Antibody Fv substitutions against an HNH endonuclease

The binder covers a mixed surface of the target, an HNH endonuclease: a strand with backbone open to hydrogen bonding, a partly hydrophobic patch beside a helix, and a stretch rich in arginine and lysine. All structures and binding outcomes here are computed predictions, not measurements.

Target: MMSNAVLMEWRQCPSFRDYEVSDCGEVRRASHASNQPGRRLRGYIDADGYLQYSIRTDDGVKTHALAHRLVAEAFIGPAPSIEHQVAHNDGSRIHNVPSNLRWALYAENEADRELHGTRPAGMRNPKARITDDDVRYIRRRYREIKLERGRVAELDEQFGIGRSQIIRIARGQAWGHVR

Starting design: VH: EVQLVESGGGLVQPGGSLRLSCAASGFTFSDYEMNWVRQAPGKGLEWVGEIRSGMKRSTTHYAESVKGRFTISRDDSKNSLYLQMNSLKTEDTAVYYCARLYSYYKNGYTYFVPDSPWGQGTTVTVSS VL: DIVMTQTPLSLSVTPGQPASISCKSSQSLDLGDESAALNWVLQKPGQSPQRLIYEATDRSSGVPDRFSGSGSGTDFTLKISRVEAEDVGVYYCMQTFPKKTFGQGTKLEIK

Predicted complex (target, then binder):
């Protein structure tokens, strides 16, 4: 069952029957709702730095859906209560793999920030651990955003490895074993 | 019925300050982002800024022409939107509208609204 | 900042005839899933503005179906299939991502 392409798991979005979300926060229409099965939607980064998609509710109303919430609902499960929000374990706002996400109450998120104090100087950590799936996401996202000035910095903010390393990964000059 | 009513406009000298208010009714004000838009005499519309719902921590964004001088705030308990204008310039002369332009936030998702109510506007004149 | 450019800036139309207004943005407004962050707003004489079209193609409540929006990327069009006297006013396109920016406006008059 091995493919030479990037392997992503896709699940139907529990809150949006016509859509699927991948285990890295990409979104596509479900096959029953698409004339172009497998075509991925273009996401955008909101003013707070979160990845969102413009999609439709089951009743056809347009909405902006946070990628991390779509992933959490599909891969972790429903929110335990209406007050729960999705937190990123590494503090990135667009690193939307399920292992980096958890359901949390606002008070728990505040306590975590206070316990950690300030992050190391800047959001950068050149030894920050990234996974093969993160590398695949960086390469896909870089192709989508590299023509838009200044947006490569969003990937740097997400992974904390510096713009040069983001670019090296995207060009295959680092992590060359990941395909 | 949804209503937005602006007040607080008037005549002010350059360098002065003024505070505009917008009273909202007929909808759950706290769920919505709110906007200020202005229109100089004989000119087109210009977006001034936005303030998000309380559940989005009422964060604000501004047009470059007013950033640093204008502050948008809201009081959800009074269903009221405010625009504090400082260091006013003659080019700030305009009718100022409050508007529900775009979206509301509920249960982790942002929705586009099919209705987009605007107030009737309040006039600010900045003149020596 | 995104620049929005409308053409024409003024339009004179015989009643019953179609009208078309173009809006170009300096950057793509596409949001995916056939959505774009582009609205059309009408200001009738002496009135507050009112939104006609949101997300490039969707009509606001109460807007007649003679108004239609189309386009994607950087090029958008508002069409009025049959202009009526009540359609007089200034039409603006507005982008909504990540901030909001209006075009210069197109004044529509009946001749």
């Amino acid at each position: 069952m091995m493919s030479n392409a990037v392997l992503m798991e896709w699940r139907q979005c529990p809150s949006f029957r016509d859509y699927e979300v991948s285990d890295c926060g990409e979104v596509r229409r479900a096959s029953h709702a698409s004339n172009q099965p497998g075509r991925r939607l273009r996401g955008y980064i909101d003013a707070d730095g979160y990845l969102q998609y413009s999609i439709r509710t089951d009743d056809g109303v347009k909405t902006h859906a946070l990628a991390h919430r779509l992933v959490a609902e599909a891969f972790i499960g429903p929110a335990p209560s209406i007050e729960h929000q999705v937190a990123h374990n590494d503090g990135s706002r667009i690193h939307n793999v399920p292992s980096n996400l958890r359901w949390a109450l606002y008070a728990e998120n505040e306590a975590d920030r206070e316990l950690h104090g300030t992050r190391p100087a800047g959001m950068r950590n050149p030894k920050a651990r990234i996974t093969d799936d993160d590398v695949r996401y960086i390469r896909r996202r870089y192709r989508e955003i590299k023509l838009e000035r200044g947006r490569v910095a969003e990937l740097d903010e997400q992974f904390g490895i510096g713009r040069s390393q983001i670019i090296r990964i995207a060009r295959g000059q680092a992590w060359g074993h990941v395909r | 019925e949804v209503q937005l009513v602006e007040s607080g406009g008037g005549l002010v000298q350059p360098g002065g300050s003024l505070r505009l208010s917008c009273a909202a009714s007929g909808f759950t004000f706290s769920d919505y982002e709110m906007n200020w838009v202005r229109q100089a005499p004989g000119k087109g519309l210009e977006w001034v800024g936005e303030i998000r719902s309380g559940m989005k921590r009422s964060t604000t964004h501004y047009a470059e022409s007013v950033k640093g001088r204008f502050t948008i705030s809201r009081d959800d308990s009074k269903n009221s939107l405010y625009l504090q204008m400082n260091s006013l310039k003659t080019e700030d002369t305009a009718v100022y509208y409050c508007a529900r332009l775009y979206s509301y936030y509920k249960n982790g998702y942002t929705y586009f609204v099919p209705d987009s109510p605007w107030g009737q506007g309040t006039t600010v004149t900045v003149s020596s | 900042d995104i620049v929005m450019t409308q053409t024409p800036l003024s339009l004179s139309v015989t009643p019953g005839q179609p009208a078309s207004i173009s809006c170009k943005s300096s950057q793509s407004l596409d949001l995916g899933d056939e959505s774009a962050a582009l609205n059309w707003v009408l200001q009738k004489p002496g009135q507050s503005p009112q939104r006609l079209i949101y997300e490039a193609t969707d009509r606001s409540s109460g807007v007649p179906d003679r108004f239609s929006g189309s386009g994607s990327g950087t090029d958008f069009t508002l069409k009025i299939s049959r202009v009526e006297a009540e359609d007089v006013g200034v039409y603006y396109c507005m982008q909504t991502f990540p901030k909001k920016t209006f075009g210069q406006g197109t004044k529509l008059e009946i001749k």

Binder residues are marked HC (heavy chain) or LC (light chain), and unmarked residues belong to the target. Numbering runs sequentially along each chain rather than following an antibody scheme. The starting design is the first lead.

1. Would the binder bind better or worse after HC Y109R? Prediction: Worse, apparently. HC Tyr109, in CDR-H3, rests against Phe16, Ala65, Arg69, Leu70 and Glu73 and hydrogen bonds to Glu73. The arginine design cannot be placed reliably, so loss of the ring's packing is only a plausible cause.

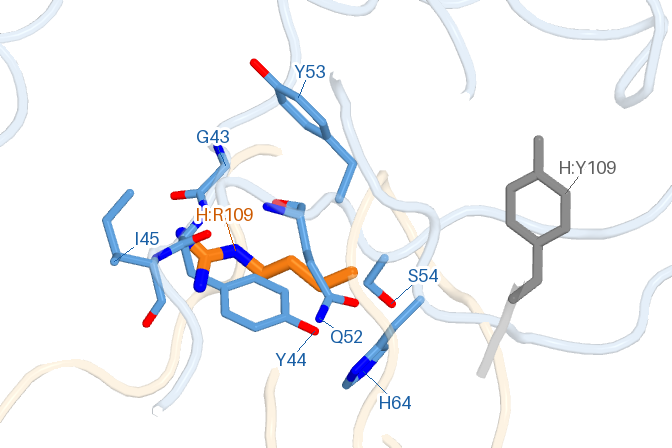
HC Y109R overlaid on the earlier pose near Tyr44, Ser54 and His64, with the old side chain gray, the new one orange and target residues blue. These views use one predicted model apiece and draw its polar contacts as dashes; the text counts only contacts that most of the models share.

2. Does LC L31P compromise binding? Prediction: No, binding stays about the same. LC Leu31, in CDR-L1, lies against Tyr44. Where proline would sit is uncertain, so the contacts do not explain this tolerance. The substitution is not kept.

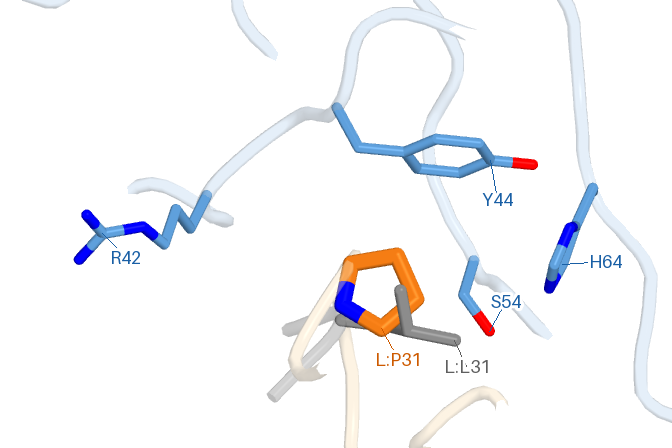
LC L31P with Arg42, Tyr44, Ser54 and His64.

3. Relative to the current lead, would LC S35R be expected to raise or lower binding? Prediction: Lower it, most likely. LC Ser35, in CDR-L1, hydrogen bonds to Ser54. Arginine's placement is unresolved, but a long, positive side chain may be a poor neighbour for Arg56 and Lys62.

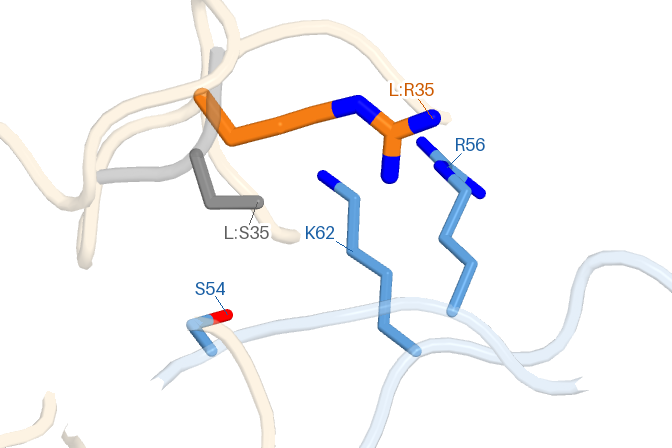
LC S35R overlaid on the earlier pose near Ser54, Arg56 and Lys62.

4. What's the verdict on HC Y109N? Prediction: Unfavourable, with weaker binding. No dependable structure emerges. Asparagine can form hydrogen bonds, but is probably too short and polar to cover the patch around Phe16 and Leu70 as tyrosine does.

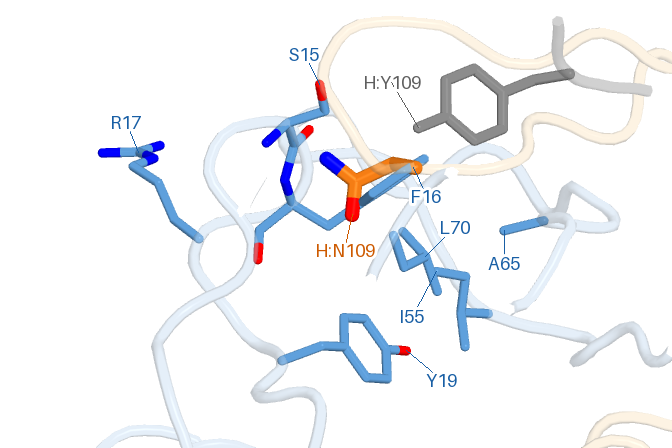
HC Y109N overlaid on the earlier pose near Phe16, Ala65 and Leu70.

5. True or false: the HC F112W design binds less tightly than the current lead? Prediction: True, it binds less tightly. HC Phe112, in CDR-H3, pairs its backbone with that of Lys62 and leans on Lys62, Thr63 and His64. Tryptophan may be too bulky here, though the model is too uncertain to show this.

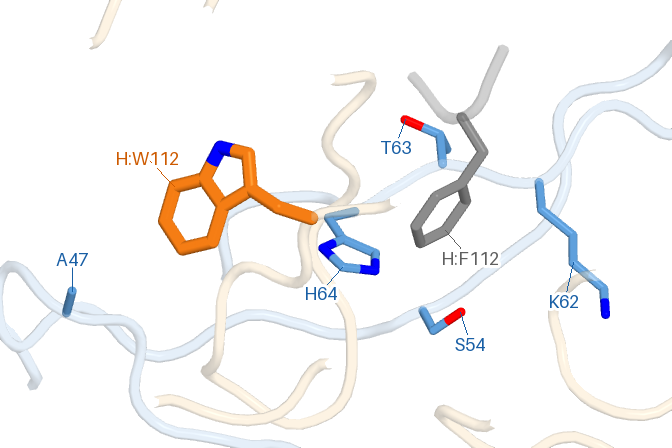
HC F112W overlaid on the earlier pose near Lys62, Thr63 and His64.

6. Would binding be better or worse after LC K99P? Prediction: Far better. Neither residue at this CDR-L3 position keeps a consistent contact with the target. Elsewhere, HC Tyr111 gains packing against Val61, and LC Asp33 exchanges hydrogen bonding to Tyr19 for the backbone of Arg42. HC Tyr102 loses its packing with His64, as does HC Phe112 with Thr63. The benefit seems indirect, perhaps because proline stiffens the loop or removes a positive charge. This design becomes the current lead.

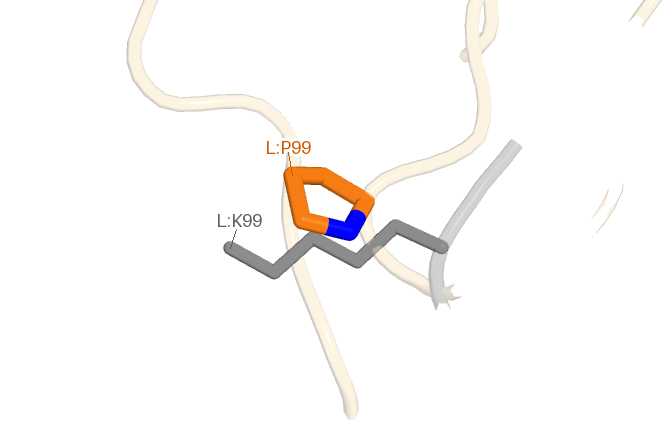
LC K99P, with no target residue close enough to be drawn.

7. With LC Pro99 in place, does HC Y109R compromise binding? Prediction: Yes, severely. HC Tyr109 retains its broad packing and its bond to Glu73 in the current lead, while the arginine design finds no trustworthy placement. The proline apparently cannot make up for the missing ring.

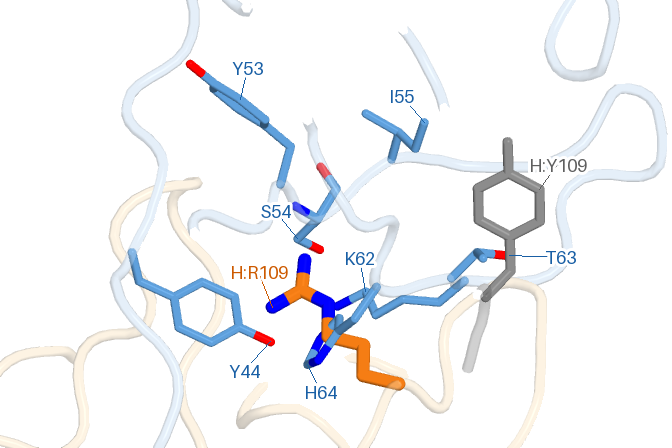
HC Y109R overlaid on the earlier pose near Tyr44, Lys62 and His64.

8. Would HC Y109S be expected to raise or lower binding relative to the current lead? Prediction: Lower it greatly, most likely. Serine only grazes Thr63, His64 and Ala65, the binder moves, and HC Tyr111 parts from Val61. A hydroxyl without the ring seems unable to cover tyrosine's patch or reach Glu73.

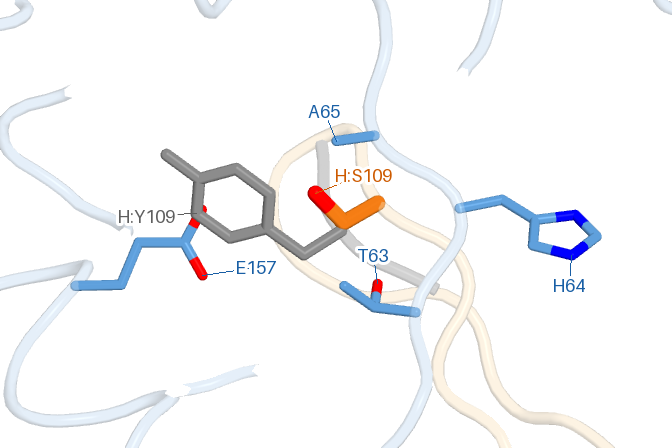
HC Y109S in the new pose, with Thr63, His64 and Ala65.

9. What's the verdict on HC Y105L? Prediction: Unfavourable, as binding weakens. HC Tyr105, in CDR-H3, merely brushes Leu66; leucine makes no lasting contact, and the binder shifts. So faint a contact hardly explains the loss, and the tyrosine may instead support the loop's shape.

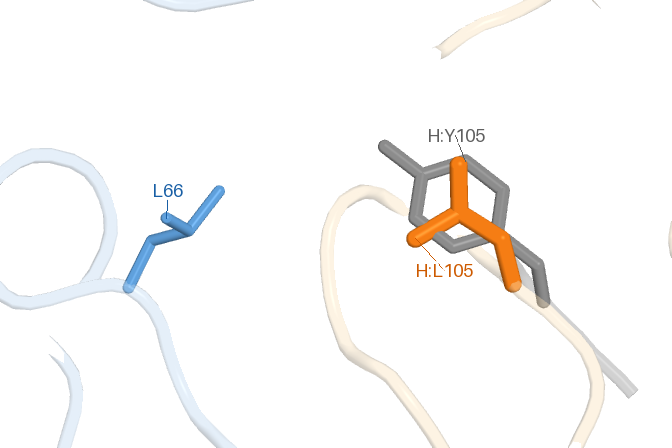
HC Y105L with Leu66.

10. True or false: adding HC F112W to the current lead loosens binding? Prediction: True, it binds far less tightly. Tryptophan keeps the backbone bond to Lys62 and the packing against Lys62 and His64, and even adds a hydrogen bond to His64. However, HC Tyr111 loses Val61, suggesting that the larger ring disturbs its neighbour's fit.

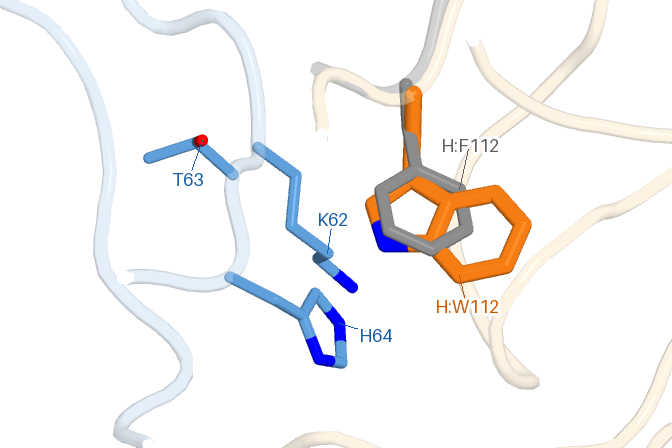
HC F112W with Lys62, Thr63 and His64.

11. Would the binder bind better or worse after HC F112L? Prediction: Better. Leucine preserves the backbone bond to Lys62 and the packing against Lys62 and His64, while HC Tyr102 gains a hydrogen bond to His64. Taken with the tryptophan results, this suggests that a smaller hydrophobic side chain fits the strand more comfortably. HC Leu112 joins LC Pro99 in the current lead.

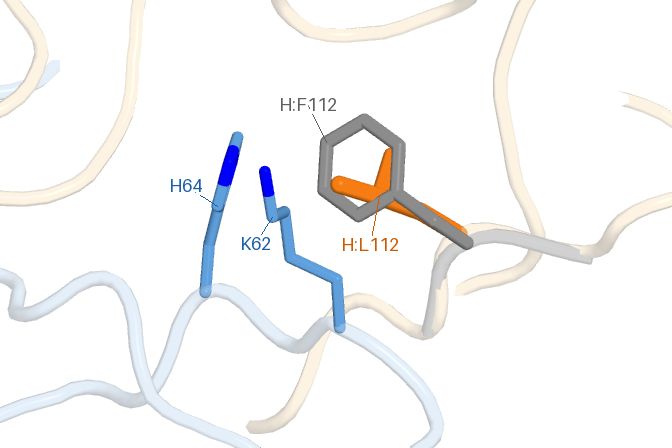
HC F112L in the new pose, with Lys62 and His64.

12. Does HC R52K compromise binding? Prediction: No, binding is essentially intact. HC Arg52, in CDR-H2, forms a salt bridge with Asp48, whereas lysine holds no regular contact and the binder repositions. The bridge appears dispensable, but with nothing gained, arginine stays.

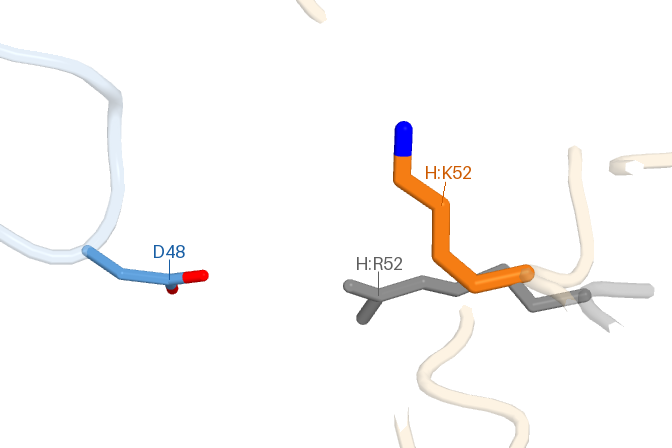
HC R52K with Asp48.

13. Relative to the current lead, should HC Y109L raise or lower binding? Prediction: Lower it, most likely. Leucine still meets Phe16 and Ala65 but gives up Arg69, Leu70 and Glu73. The binder shifts, and HC Tyr111 comes away from Thr57, Val61 and Thr63. New contacts, including a salt bridge from HC Arg57 to Glu110, do not compensate, so hydrophobicity alone seems insufficient here.

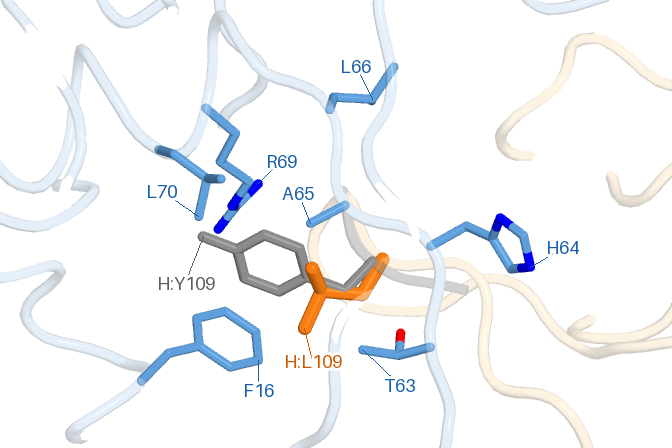
HC Y109L with Phe16, Ala65, Arg69 and Leu70.

14. What's the verdict on LC T57P? Prediction: Neutral, with binding about unchanged. Both threonine and proline only skim Lys62 from this CDR-L2 position, which may explain the tolerance, although the binder moves and LC Asp33 loses a salt bridge to Arg39. The current lead stands.

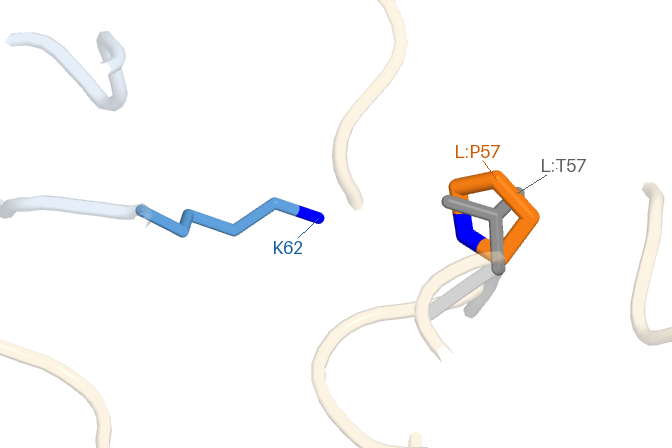
LC T57P in the new pose, with Lys62.

15. True or false: the LC S28R design binds less tightly than the current lead? Prediction: True, its hold is weaker. LC Ser28, in CDR-L1, has no stable target contact, but arginine brings a positive charge close to Arg42, probably causing repulsion. The binder resettles with some new CDR-L1 contacts, while LC Asp33 loses its bridge to Arg39 and a hydrogen bond to the Arg42 backbone, and HC Arg57 no longer lies against Tyr106.

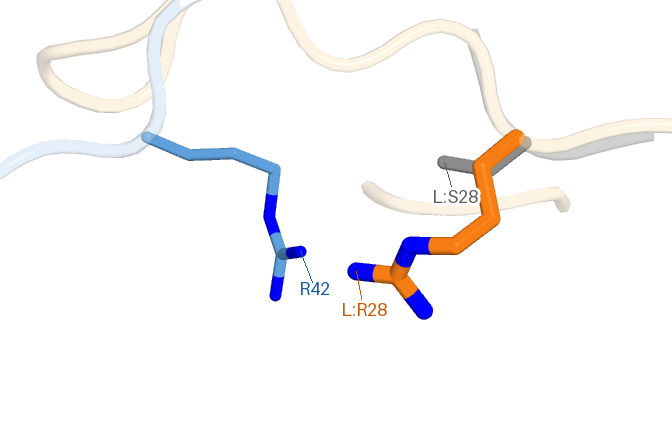
LC S28R in the new pose, with Arg42.

16. Would binding be better or worse after HC N107Q? Prediction: Neither, it should be similar. This CDR-H3 position hydrogen bonds to Arg69 through its backbone with either side chain. Glutamine adds packing against Ile82 and HC Arg57 gains a bridge to Glu110, but HC Tyr102 loses its bond to His64. These changes may cancel out, and asparagine is retained.

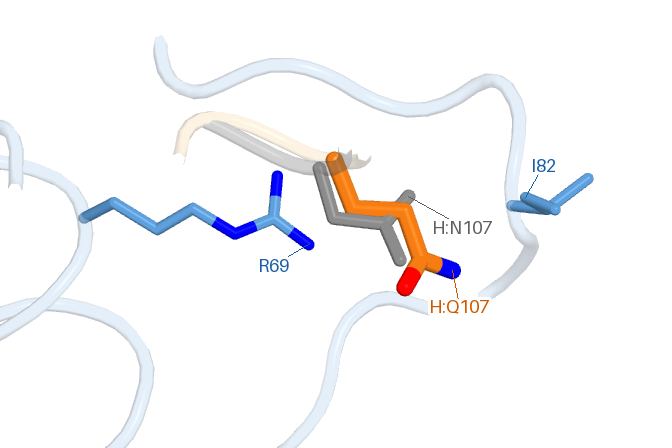
HC N107Q with Arg69 and Ile82.

17. With both HC Leu112 and LC Pro99 present, does HC Y109R compromise binding? Prediction: Yes, binding is compromised. Arginine touches Phe16, hydrogen bonds to Ser15 and forms a salt bridge with Glu73, but sits near the positive Arg69. The binder shifts, gaining some backbone bonds while HC Tyr111 loses Val61 and LC Asp33 loses Arg39. Repulsion and the loss of tyrosine's wider packing probably outweigh the new bridge.

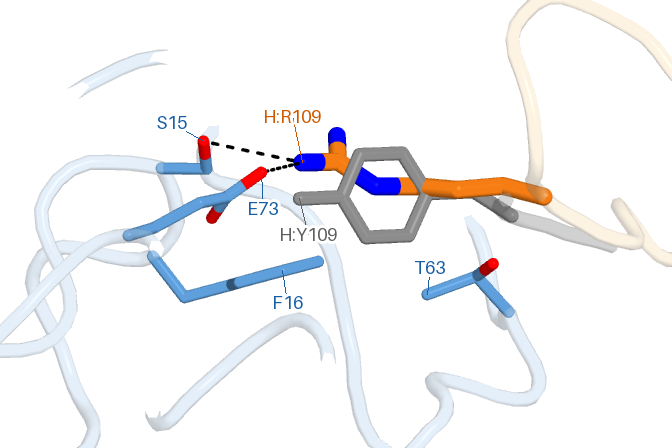
HC Y109R in the new pose, with Ser15, Phe16, Thr63 and Glu73.

The best design overall carries LC K99P and HC F112L. Its interface is modelled with confidence, and it is predicted to bind far better than the starting design.

Final design: VH: EVQLVESGGGLVQPGGSLRLSCAASGFTFSDYEMNWVRQAPGKGLEWVGEIRSGMKRSTTHYAESVKGRFTISRDDSKNSLYLQMNSLKTEDTAVYYCARLYSYYKNGYTYLVPDSPWGQGTTVTVSS VL: DIVMTQTPLSLSVTPGQPASISCKSSQSLDLGDESAALNWVLQKPGQSPQRLIYEATDRSSGVPDRFSGSGSGTDFTLKISRVEAEDVGVYYCMQTFPPKTFGQGTKLEIK

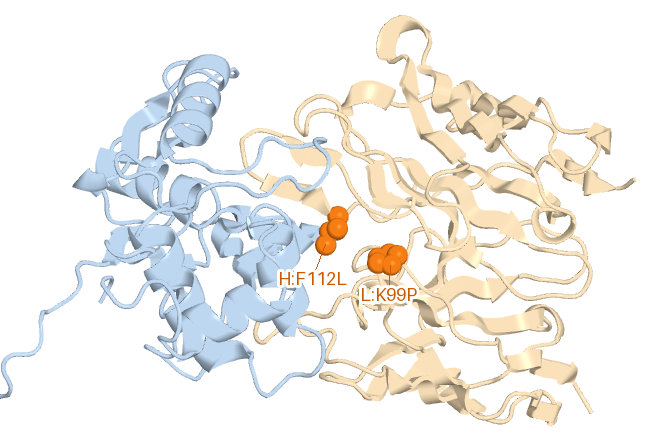
The whole final complex, with the target pale blue, the binder pale orange and the side chains changed by LC K99P and HC F112L as orange spheres.

The predictions favour an interface built around CDR-H3. HC Thr110 and HC Leu112 pair their backbones with His64 and Lys62, and HC Tyr111 lies across Thr57, Val61 and Thr63. At HC 109 they favour tyrosine, whose ring covers the patch around Phe16 and whose hydroxyl can bond to Glu73; arginine, asparagine, serine and leucine all fall short. At HC 112 they prefer leucine to phenylalanine, and phenylalanine to tryptophan. Positions with little or no target contact matter too, with proline preferred to lysine at LC 99 and tyrosine to leucine at HC 105.

Around this core, the favoured design meets the target's basic surface with acidic side chains: LC Asp33 with Arg39 and Arg42, LC Glu34 with Arg29, and LC Asp58 with Arg56 and Lys62. The predictions argue against placing arginine near that surface at LC 28 or LC 35, adding bulk at HC 112, or giving up the tyrosine at HC 109.